Interviewer: What is the target, and where is the site?

Designer: It is a glutaredoxin domain-containing protein from Chloroflexota. The site spans a helix, nearby strands and loops, mixing acidic side chains with hydrophobic ones.

Interviewer: The target sequence is MKVREKLVLYTHPNCDYSPMKKNELDNDGIDYDEIDLSLLPQYWVEIEKICKGGRITPILINLDGSPEIGYQGIGSDFS

The starting binder, a nanobody, is DVQLVESGGGLVQAGGSLRVSCAASGRTSSIFSMGWFRQAPGKEREFVAAIIWENDRTYYADSVKGRFTISRDSAKNTVYLQMNSLKPEDTAVYYCAASTTASARRRTEESGYSYWGQGTQVTVSS

Folding the sequences together gives this model.
């Protein structure tokens, strides 16, 4: 399992759940790198791997590399 | 893997204090948070306290707020639980746990923790 030095959060400006996930992390003071998929669409390839072909945001990548899909299990589909 | 070893348990009179420690070793860079749980005889294991590794933010069960303090020494990969104003109801085996996930929902649940110590007994006599 690949260990990361920092949490990574994939977001999209047209996703209502992305700011909810950001608020959850911000409320706990958690530091993370944000990747806005509207600005960096090359990262959709990574999202499709995680979502088994789908395009769902938000996605948080934990320090152990494991993904957490959605905000409380709910996300926006951009397929 | 991460290995966790608790120490510092013992017998203490009600109203007294005790500090338990948990030393983490192995792949500690994957740790997001550490916590303490406890299990009294015949009861389910319950959440006591947690600390987020990167910013030292702390969380407590209502039953221990104001009496217990979780802290850590990042140089030693060690988490402490300072237990003050102890009550007979605090008697339990205290388990150290480590989580690799940032999920706030699972912070107070056993399922949010991937690594566990063997436990240290704390007994509070009246």
């Amino acid at each position: 399992m690949k260990v990361r030095e920092k949490l990574v959060l994939y977001t999209h400006p047209n996703c209502d759940y992305s700011p909810m996930k950001k608020n959850e992390l911000d409320n706990d003071g958690i530091d993370y790198d944000e990747i806005d998929l509207s600005l960096l669409p090359q990262y959709w390839v990574e999202i499709e791997k995680i979502c088994k072909g789908g395009r769902i945001t938000p996605i948080l990548i934990n320090l152990d590399g494991s993904p957490e899909i959605g905000y409380q299990g709910i996300g926006s589909d951009f397929s | 893997d991460v290995q966790l070893v608790e120490s510092g348990g013992g017998l203490v009179q009600a109203g007294g204090s005790l500090r338990v420690s948990c030393a983490a070793s192995g792949r500690t860079s994957s740790i997001f948070s550490m916590g303490w749980f406890r299990q009294a005889p015949g009861k389910e294991r319950e959440f006591v306290a947690a600390i987020i590794w990167e910013n030292d933010r702390t969380y407590y069960a209502d039953s221990v707020k104001g009496r217990f303090t979780i802290s850590r020494d990042s140089a030693k990969n060690t988490v402490y639980l300072q237990m003050n104003s102890l009550k007979p109801e605090d008697t339990a085996v205290y388990y150290c746990a480590a989580s690799t996930t940032a999920s706030a929902r699972r912070r107070t649940e056993e399922s949010g923790y991937s690594y566990w110590g063997q436990g240290t007994q704390v007994t509070v006599s009246s």

How should we read the results?

Designer: Every structure and outcome is computed, with no experiment behind it. Numbering is sequential along each chain, not an antibody scheme. Swapped residues are the binder's, and the partners they touch are the target's. The baseline is the best design so far.

Interviewer: In CDR3, Ala104 rests on Glu24 and Arg107 forms a salt bridge with Asp28. How does swapping both to Gly affect binding?

Designer: Predicted binding becomes less favourable, and no reliable pose emerges. Losing a charge pair and loosening the loop could both contribute.

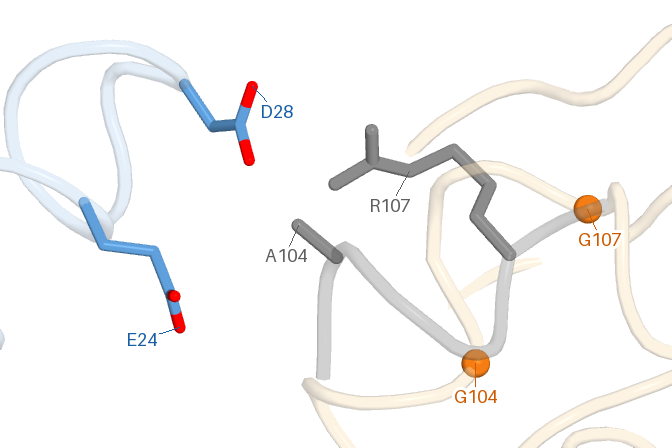
Ala104 to Gly and Arg107 to Gly, overlaid on the baseline pose near Glu24 and Asp28, with old side chains gray, new ones orange and target residues blue. Here and below, any dashes link polar atoms that lie close in one sampled model; the text counts only contacts that most of the models share.

Interviewer: Tyr59 in CDR2 hydrogen-bonds to Asp28, Arg107's partner. What do Tyr59 to Ala and Arg107 to Asn do to complex formation?

Designer: It is predicted to be disfavoured, with the binder's placement uncertain. Ala cannot donate that hydrogen bond and Asn has no charge, so Asp28 probably loses support.

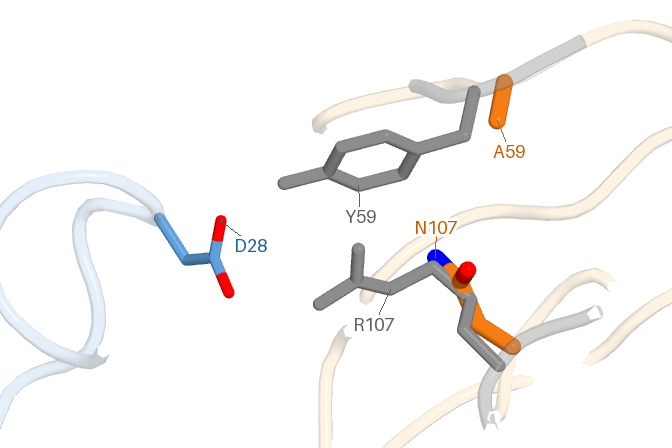
Tyr59 to Ala and Arg107 to Asn beside Asp28.

Interviewer: Take Tyr59 to Ile, plus Thr101 to Val in CDR3, where Thr rests against Asn62. Does this mutant gain binding?

Designer: No, it is predicted to lose binding and has no dependable pose. Both swaps remove a hydroxyl near polar partners, but their effects can't be separated.

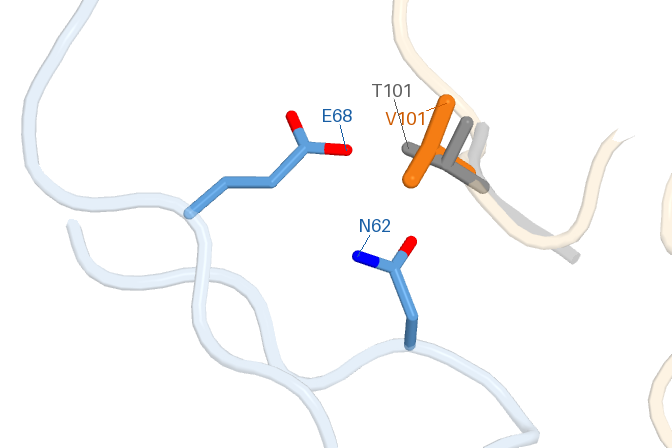
Thr101 to Val near Asn62 and Glu68.

Interviewer: In CDR2, Glu54 hydrogen-bonds to Asp31's backbone, while Arg57 bonds to Asn27's backbone and leans on Asp28. What is expected from Glu54 to Gln and Arg57 to Lys?

Designer: Likely improved binding, making this the baseline. Gln54 keeps the backbone bond and packs against Ile30 and Asp31. Lys57 keeps Arg's contacts and adds a salt bridge to Asp28. The binder's Ala102 and Ser103 also gain backbone hydrogen bonds to Glu68. Shedding negative charge beside Asp31 may help, as may the new bridge.

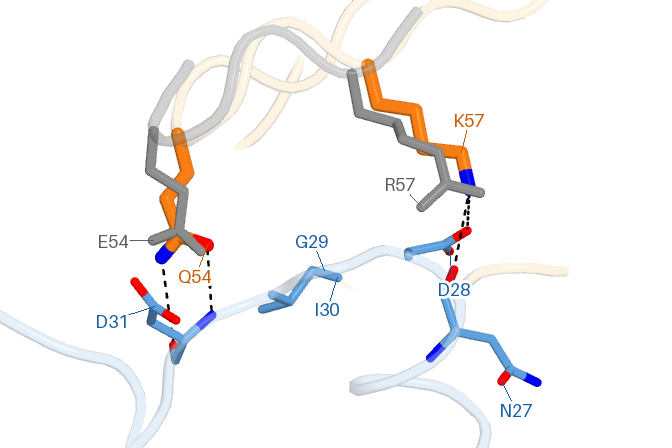
Glu54 to Gln and Arg57 to Lys along the target's Asn27 to Asp31 stretch.

Interviewer: With Gln54 now against Ile30 and Asp31, does binding drop with Gln54 to Arg?

Designer: Yes, in the model it drops. Arg54 instead reaches Glu5's backbone and Leu63, and the binder's Arg27 loses touch with the target's Met1. The longer side chain seems to trade away Gln's close fit.

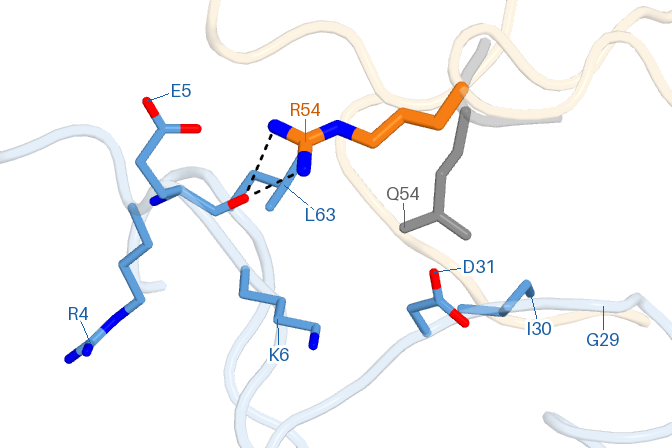
Gln54 to Arg among Glu5, Ile30, Asp31 and Leu63.

Interviewer: Ala104 lies against Glu24, and Arg106 in CDR3 has no consistent partner. How do Ala104 to Arg and Arg106 to Tyr affect recognition?

Designer: Predicted recognition improves, and both swaps enter the baseline. Arg104 packs on Glu24 and makes a backbone hydrogen bond with it, while Tyr106 grazes Glu68. The binder's Ser103 gains hydrogen bonds to Lys21 and Glu68, though its Thr101 loses packing against Asn62. Arg plausibly suits this acidic helix, but either swap could be responsible.

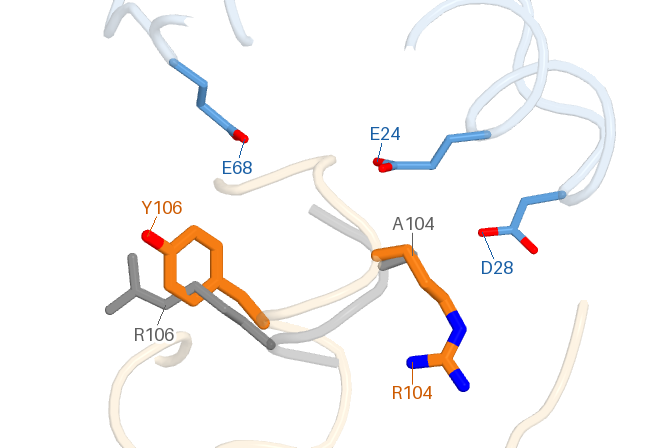
Ala104 to Arg and Arg106 to Tyr with Glu24, Asp28 and Glu68.

Interviewer: Ser30 in CDR1 touches Asp64. How favourable is binding with Ser30 to Asp, plus Gln54 to Arg beside Ile30 and Asp31?

Designer: Predicted favourability falls sharply, with no trustworthy pose. Asp30 may repel Asp64, compounding the loss of Gln54's contacts.

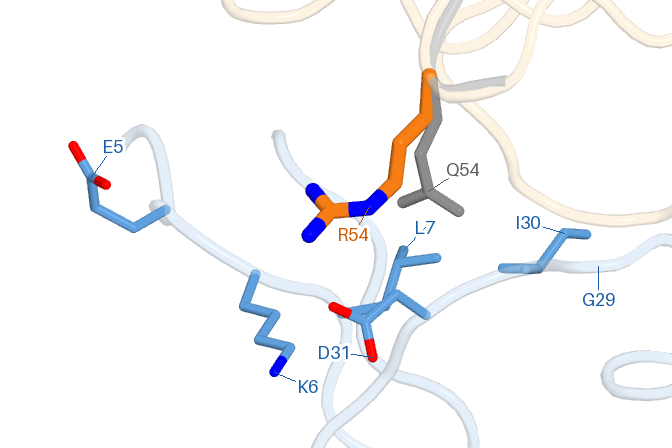
Gln54 to Arg, overlaid on the baseline pose near Glu5, Ile30 and Asp31.

Interviewer: Pair Gln54 to Arg with Arg104 to Gly, changing the residues against Asp31 and Glu24. What happens to complex formation?

Designer: It is predicted to be strongly disfavoured, and the pose is unresolved. Gly offers Glu24 no side chain and may make CDR3 too flexible, on top of the change in CDR2.

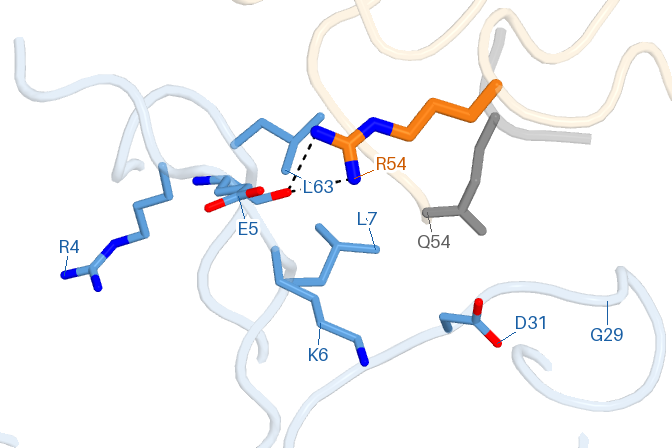
Gln54 to Arg near Glu5, Asp31 and Leu63.

Interviewer: Is Ser30 to Asn, at the Asp64 contact, a gain-of-binding swap?

Designer: No, it is predicted to be about neutral, so Ser stays. Asn30 touches Asp64 too, suggesting that either small, uncharged polar residue fits.

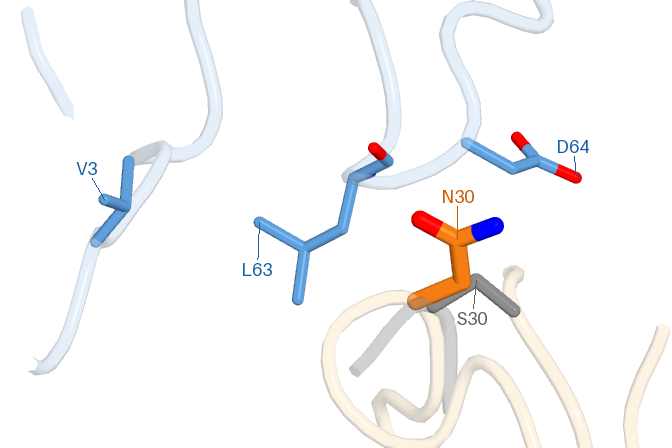
Ser30 to Asn near Val3, Leu63 and Asp64.

Interviewer: What is expected from Gln54 to Arg with Arg104 to Ala, again at the Asp31 and Glu24 contacts?

Designer: Likely impaired binding. Arg54 turns toward Glu5 and Leu63, while Ala104 retains the packing and backbone bond with Glu24. The loss is milder than in the matching Gly mutant, so even a methyl group may steady this loop.

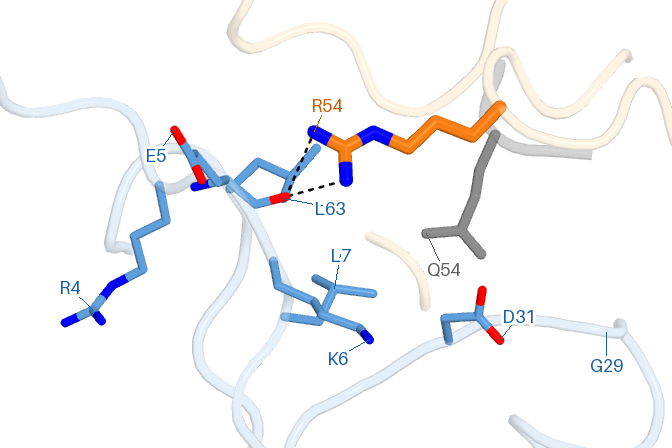
Gln54 to Arg with Glu5, Asp31 and Leu63.

Interviewer: In CDR2, Ile52 packs against Ile30, and Asn55 hydrogen-bonds to the backbone of Asp28 and Gly29. Does binding drop with Ile52 to Arg and Asn55 to His?

Designer: Yes, predicted binding drops. Arg52 takes over those backbone bonds and His55 bonds to Asp31. However, the binder's Lys57 loses packing on Asp28, Tyr59 its bond to Asp28, and Ala102 its contact with Leu7. The bulkier pair probably unsettles its neighbours.

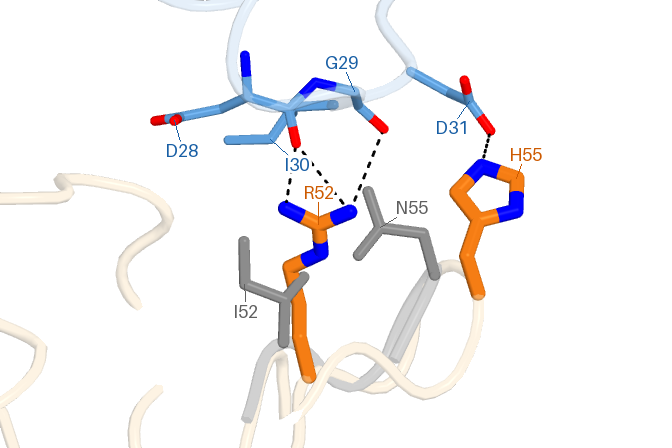
Ile52 to Arg and Asn55 to His beside Asp28, Gly29, Ile30 and Asp31.

Interviewer: Thr101 now only brushes Asn62 and Glu68. How does Thr101 to Arg affect recognition?

Designer: Predicted recognition improves greatly, giving a new baseline. Arg101 itself still only brushes those residues, but the binder's Arg104 gains a salt bridge to Asp28. The benefit may be indirect, through loop positioning or attraction to an acidic surface; Arg101's own contacts don't explain it.

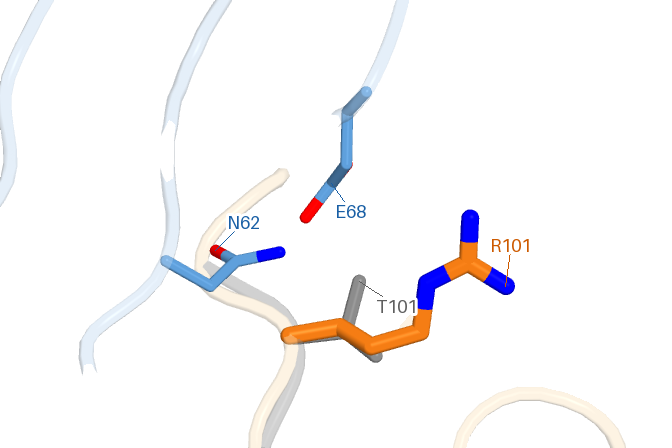
Thr101 to Arg near Asn62 and Glu68.

Interviewer: Gln54 sits against Ile30 and Asp31, and Arg107 pairs with Asp28. How favourable is binding with Gln54 to Asp and Arg107 to Lys?

Designer: Much less so in the prediction, with no convincing pose. Asp returns negative charge beside Asp31, and Lys offers fewer hydrogen-bonding options than Arg. Either could matter.

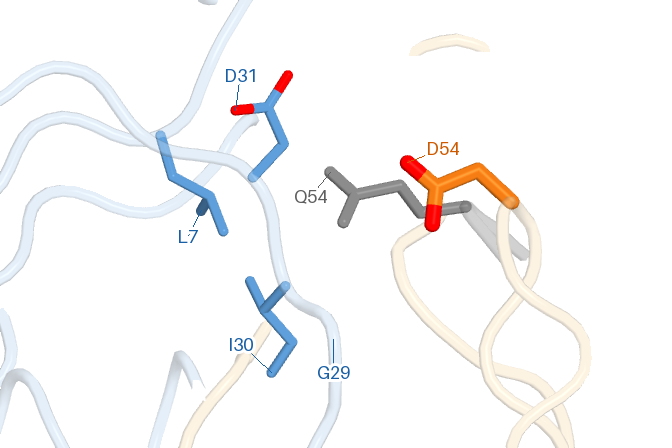
Gln54 to Asp near Leu7, Ile30 and Asp31.

Interviewer: Arg101 skims Asn62 and Glu68, while Ser103 hydrogen-bonds to Lys21 and Glu68. How do Arg101 to Tyr and Ser103 to Ala affect complex formation?

Designer: It is predicted to be disfavoured. Tyr101 packs against Glu68, but Ala103 keeps only a backbone bond to that residue. The packing apparently cannot repay the lost charge and hydroxyl together.

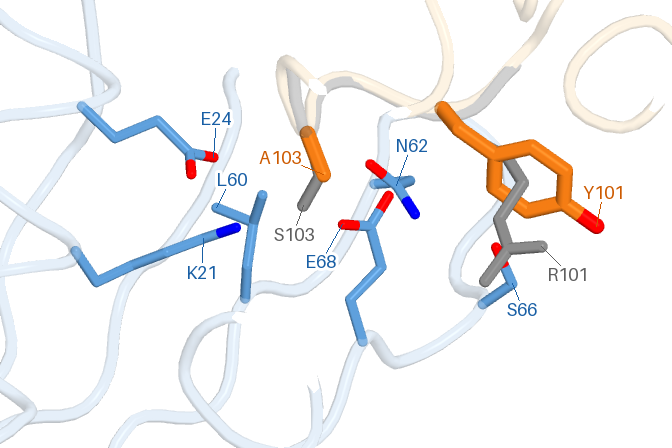
Arg101 to Tyr and Ser103 to Ala near Lys21, Asn62 and Glu68.

Interviewer: Phe32 in CDR1 packs against Leu7 and Ile30. Does Phe32 to Tyr gain binding?

Designer: No, a large loss is predicted. Tyr32 touches the same residues, while the binder's Lys57 loses its packing on Asp28. The contacts hardly explain so much, but a hydroxyl may be costly to bury in this hydrophobic patch.

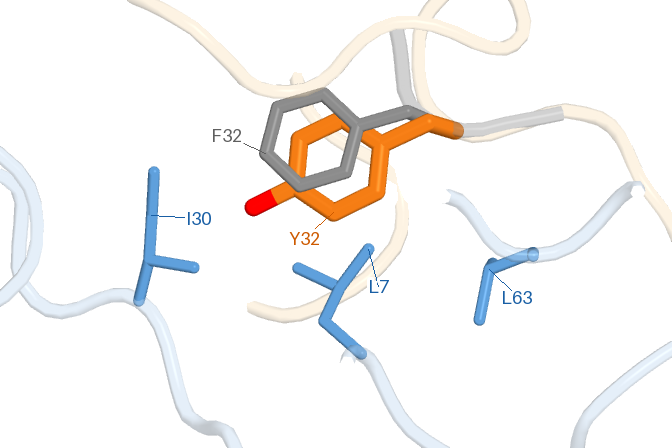
Phe32 to Tyr against Leu7, Ile30 and Leu63.

Interviewer: Asn55 bonds to the backbone of Asp28 and Gly29, and Lys57 packs and pairs with Asp28. What is expected from Asn55 to His and Lys57 to Arg?

Designer: Likely weaker binding. Arg57 preserves Lys's contacts, but His55 bonds only to Gly29, and the binder's Gln54 loses Ile30 and Asp31. The ring may fit this turn poorly, though His is never tried alone.

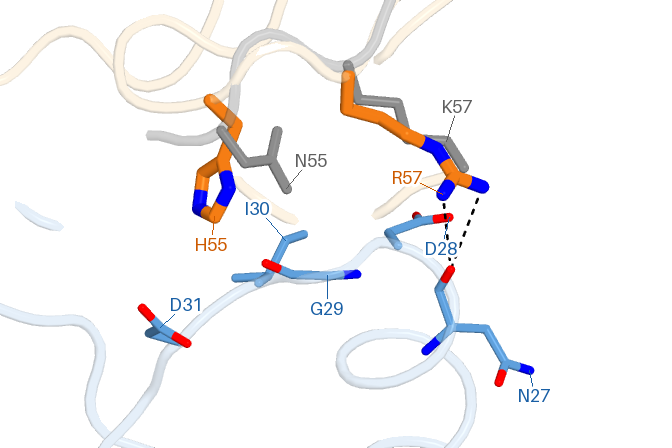
Asn55 to His and Lys57 to Arg along the target's Asn27 to Asp31 stretch.

Interviewer: Tyr59 now scarcely reaches Asp28, while Gln54 holds Ile30 and Asp31. Does binding drop with Gln54 to Arg and Tyr59 to Met?

Designer: No, predicted binding holds roughly steady, and the baseline stands. Arg54 rests on Leu63, and Met59 finds no lasting partner. The binder's Lys57 trades packing on Asp28 for a bond to Asn27's backbone. Arg54 is therefore tolerable in this setting, for reasons the contacts leave unclear.

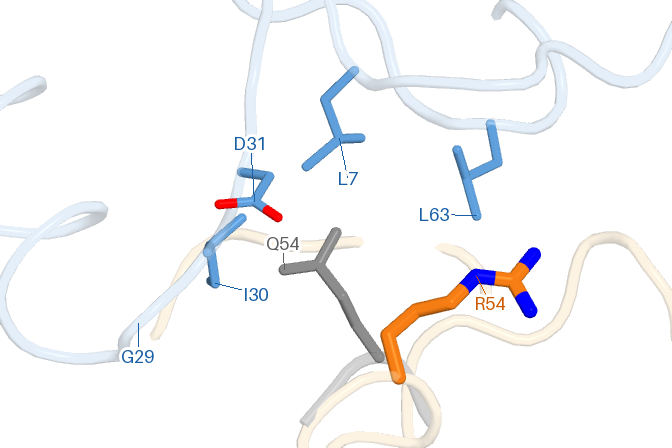
Gln54 to Arg near Ile30, Asp31 and Leu63.

Interviewer: In CDR3, Arg105 lies against Gln72 and Arg107 pairs with Asp28. How does swapping both to Lys affect recognition?

Designer: Predicted recognition suffers badly. Lys107 keeps the salt bridge, but Lys105 has no stable contact. Charge is unchanged, so Arg's reach and flat guanidinium group probably matter at one or both positions.

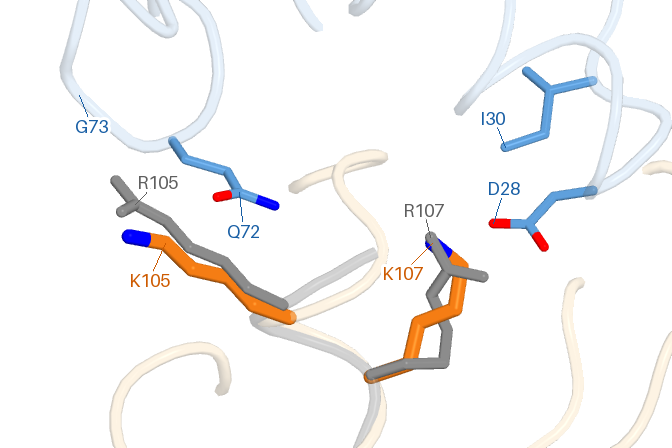
Arg105 to Lys and Arg107 to Lys near Asp28 and Gln72.

Interviewer: Which design is best overall?

Designer: The one carrying Glu54 to Gln, Arg57 to Lys, Thr101 to Arg, Ala104 to Arg and Arg106 to Tyr. Its interface is confidently modelled, and it is predicted to bind far better than the start.

Its sequence is DVQLVESGGGLVQAGGSLRVSCAASGRTSSIFSMGWFRQAPGKEREFVAAIIWQNDKTYYADSVKGRFTISRDSAKNTVYLQMNSLKPEDTAVYYCAASTRASRRYRTEESGYSYWGQGTQVTVSS

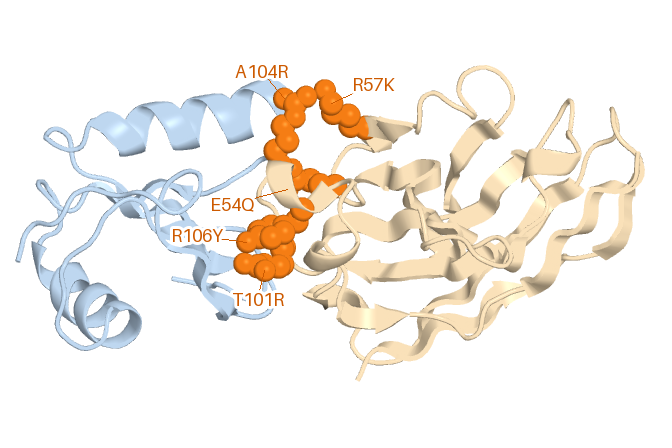
The final complex, with the target pale blue, the binder pale orange and side chains that differ from the start as orange spheres.

Interviewer: So what does this target want?

Designer: The predictions favour positive side chains around its Asp28, supplied by the binder's Lys57, Arg104 and Arg107, with Arg101 helping despite little direct contact. They favour Phe32 against the hydrophobic Leu7 and Ile30, and neutral amides, Gln54 and Asn55, along the backbone from Asp28 to Asp31. The binder's Ser103 offers a hydroxyl to Lys21 and Glu68, Thr100 bonds to Asp64, and Ala102's backbone meets Asn62 and Glu68. Its Arg105 and Tyr106 pack against Gln72 and Glu68, respectively.

The clearest thing to avoid is Tyr at binder position 32. Combined swaps also caution against acids at 30 or 54, His at 55, Gly at 104, and Lys replacing the arginines at 105 and 107. Matching charge alone appears insufficient, since the predictions also depend on side-chain shape.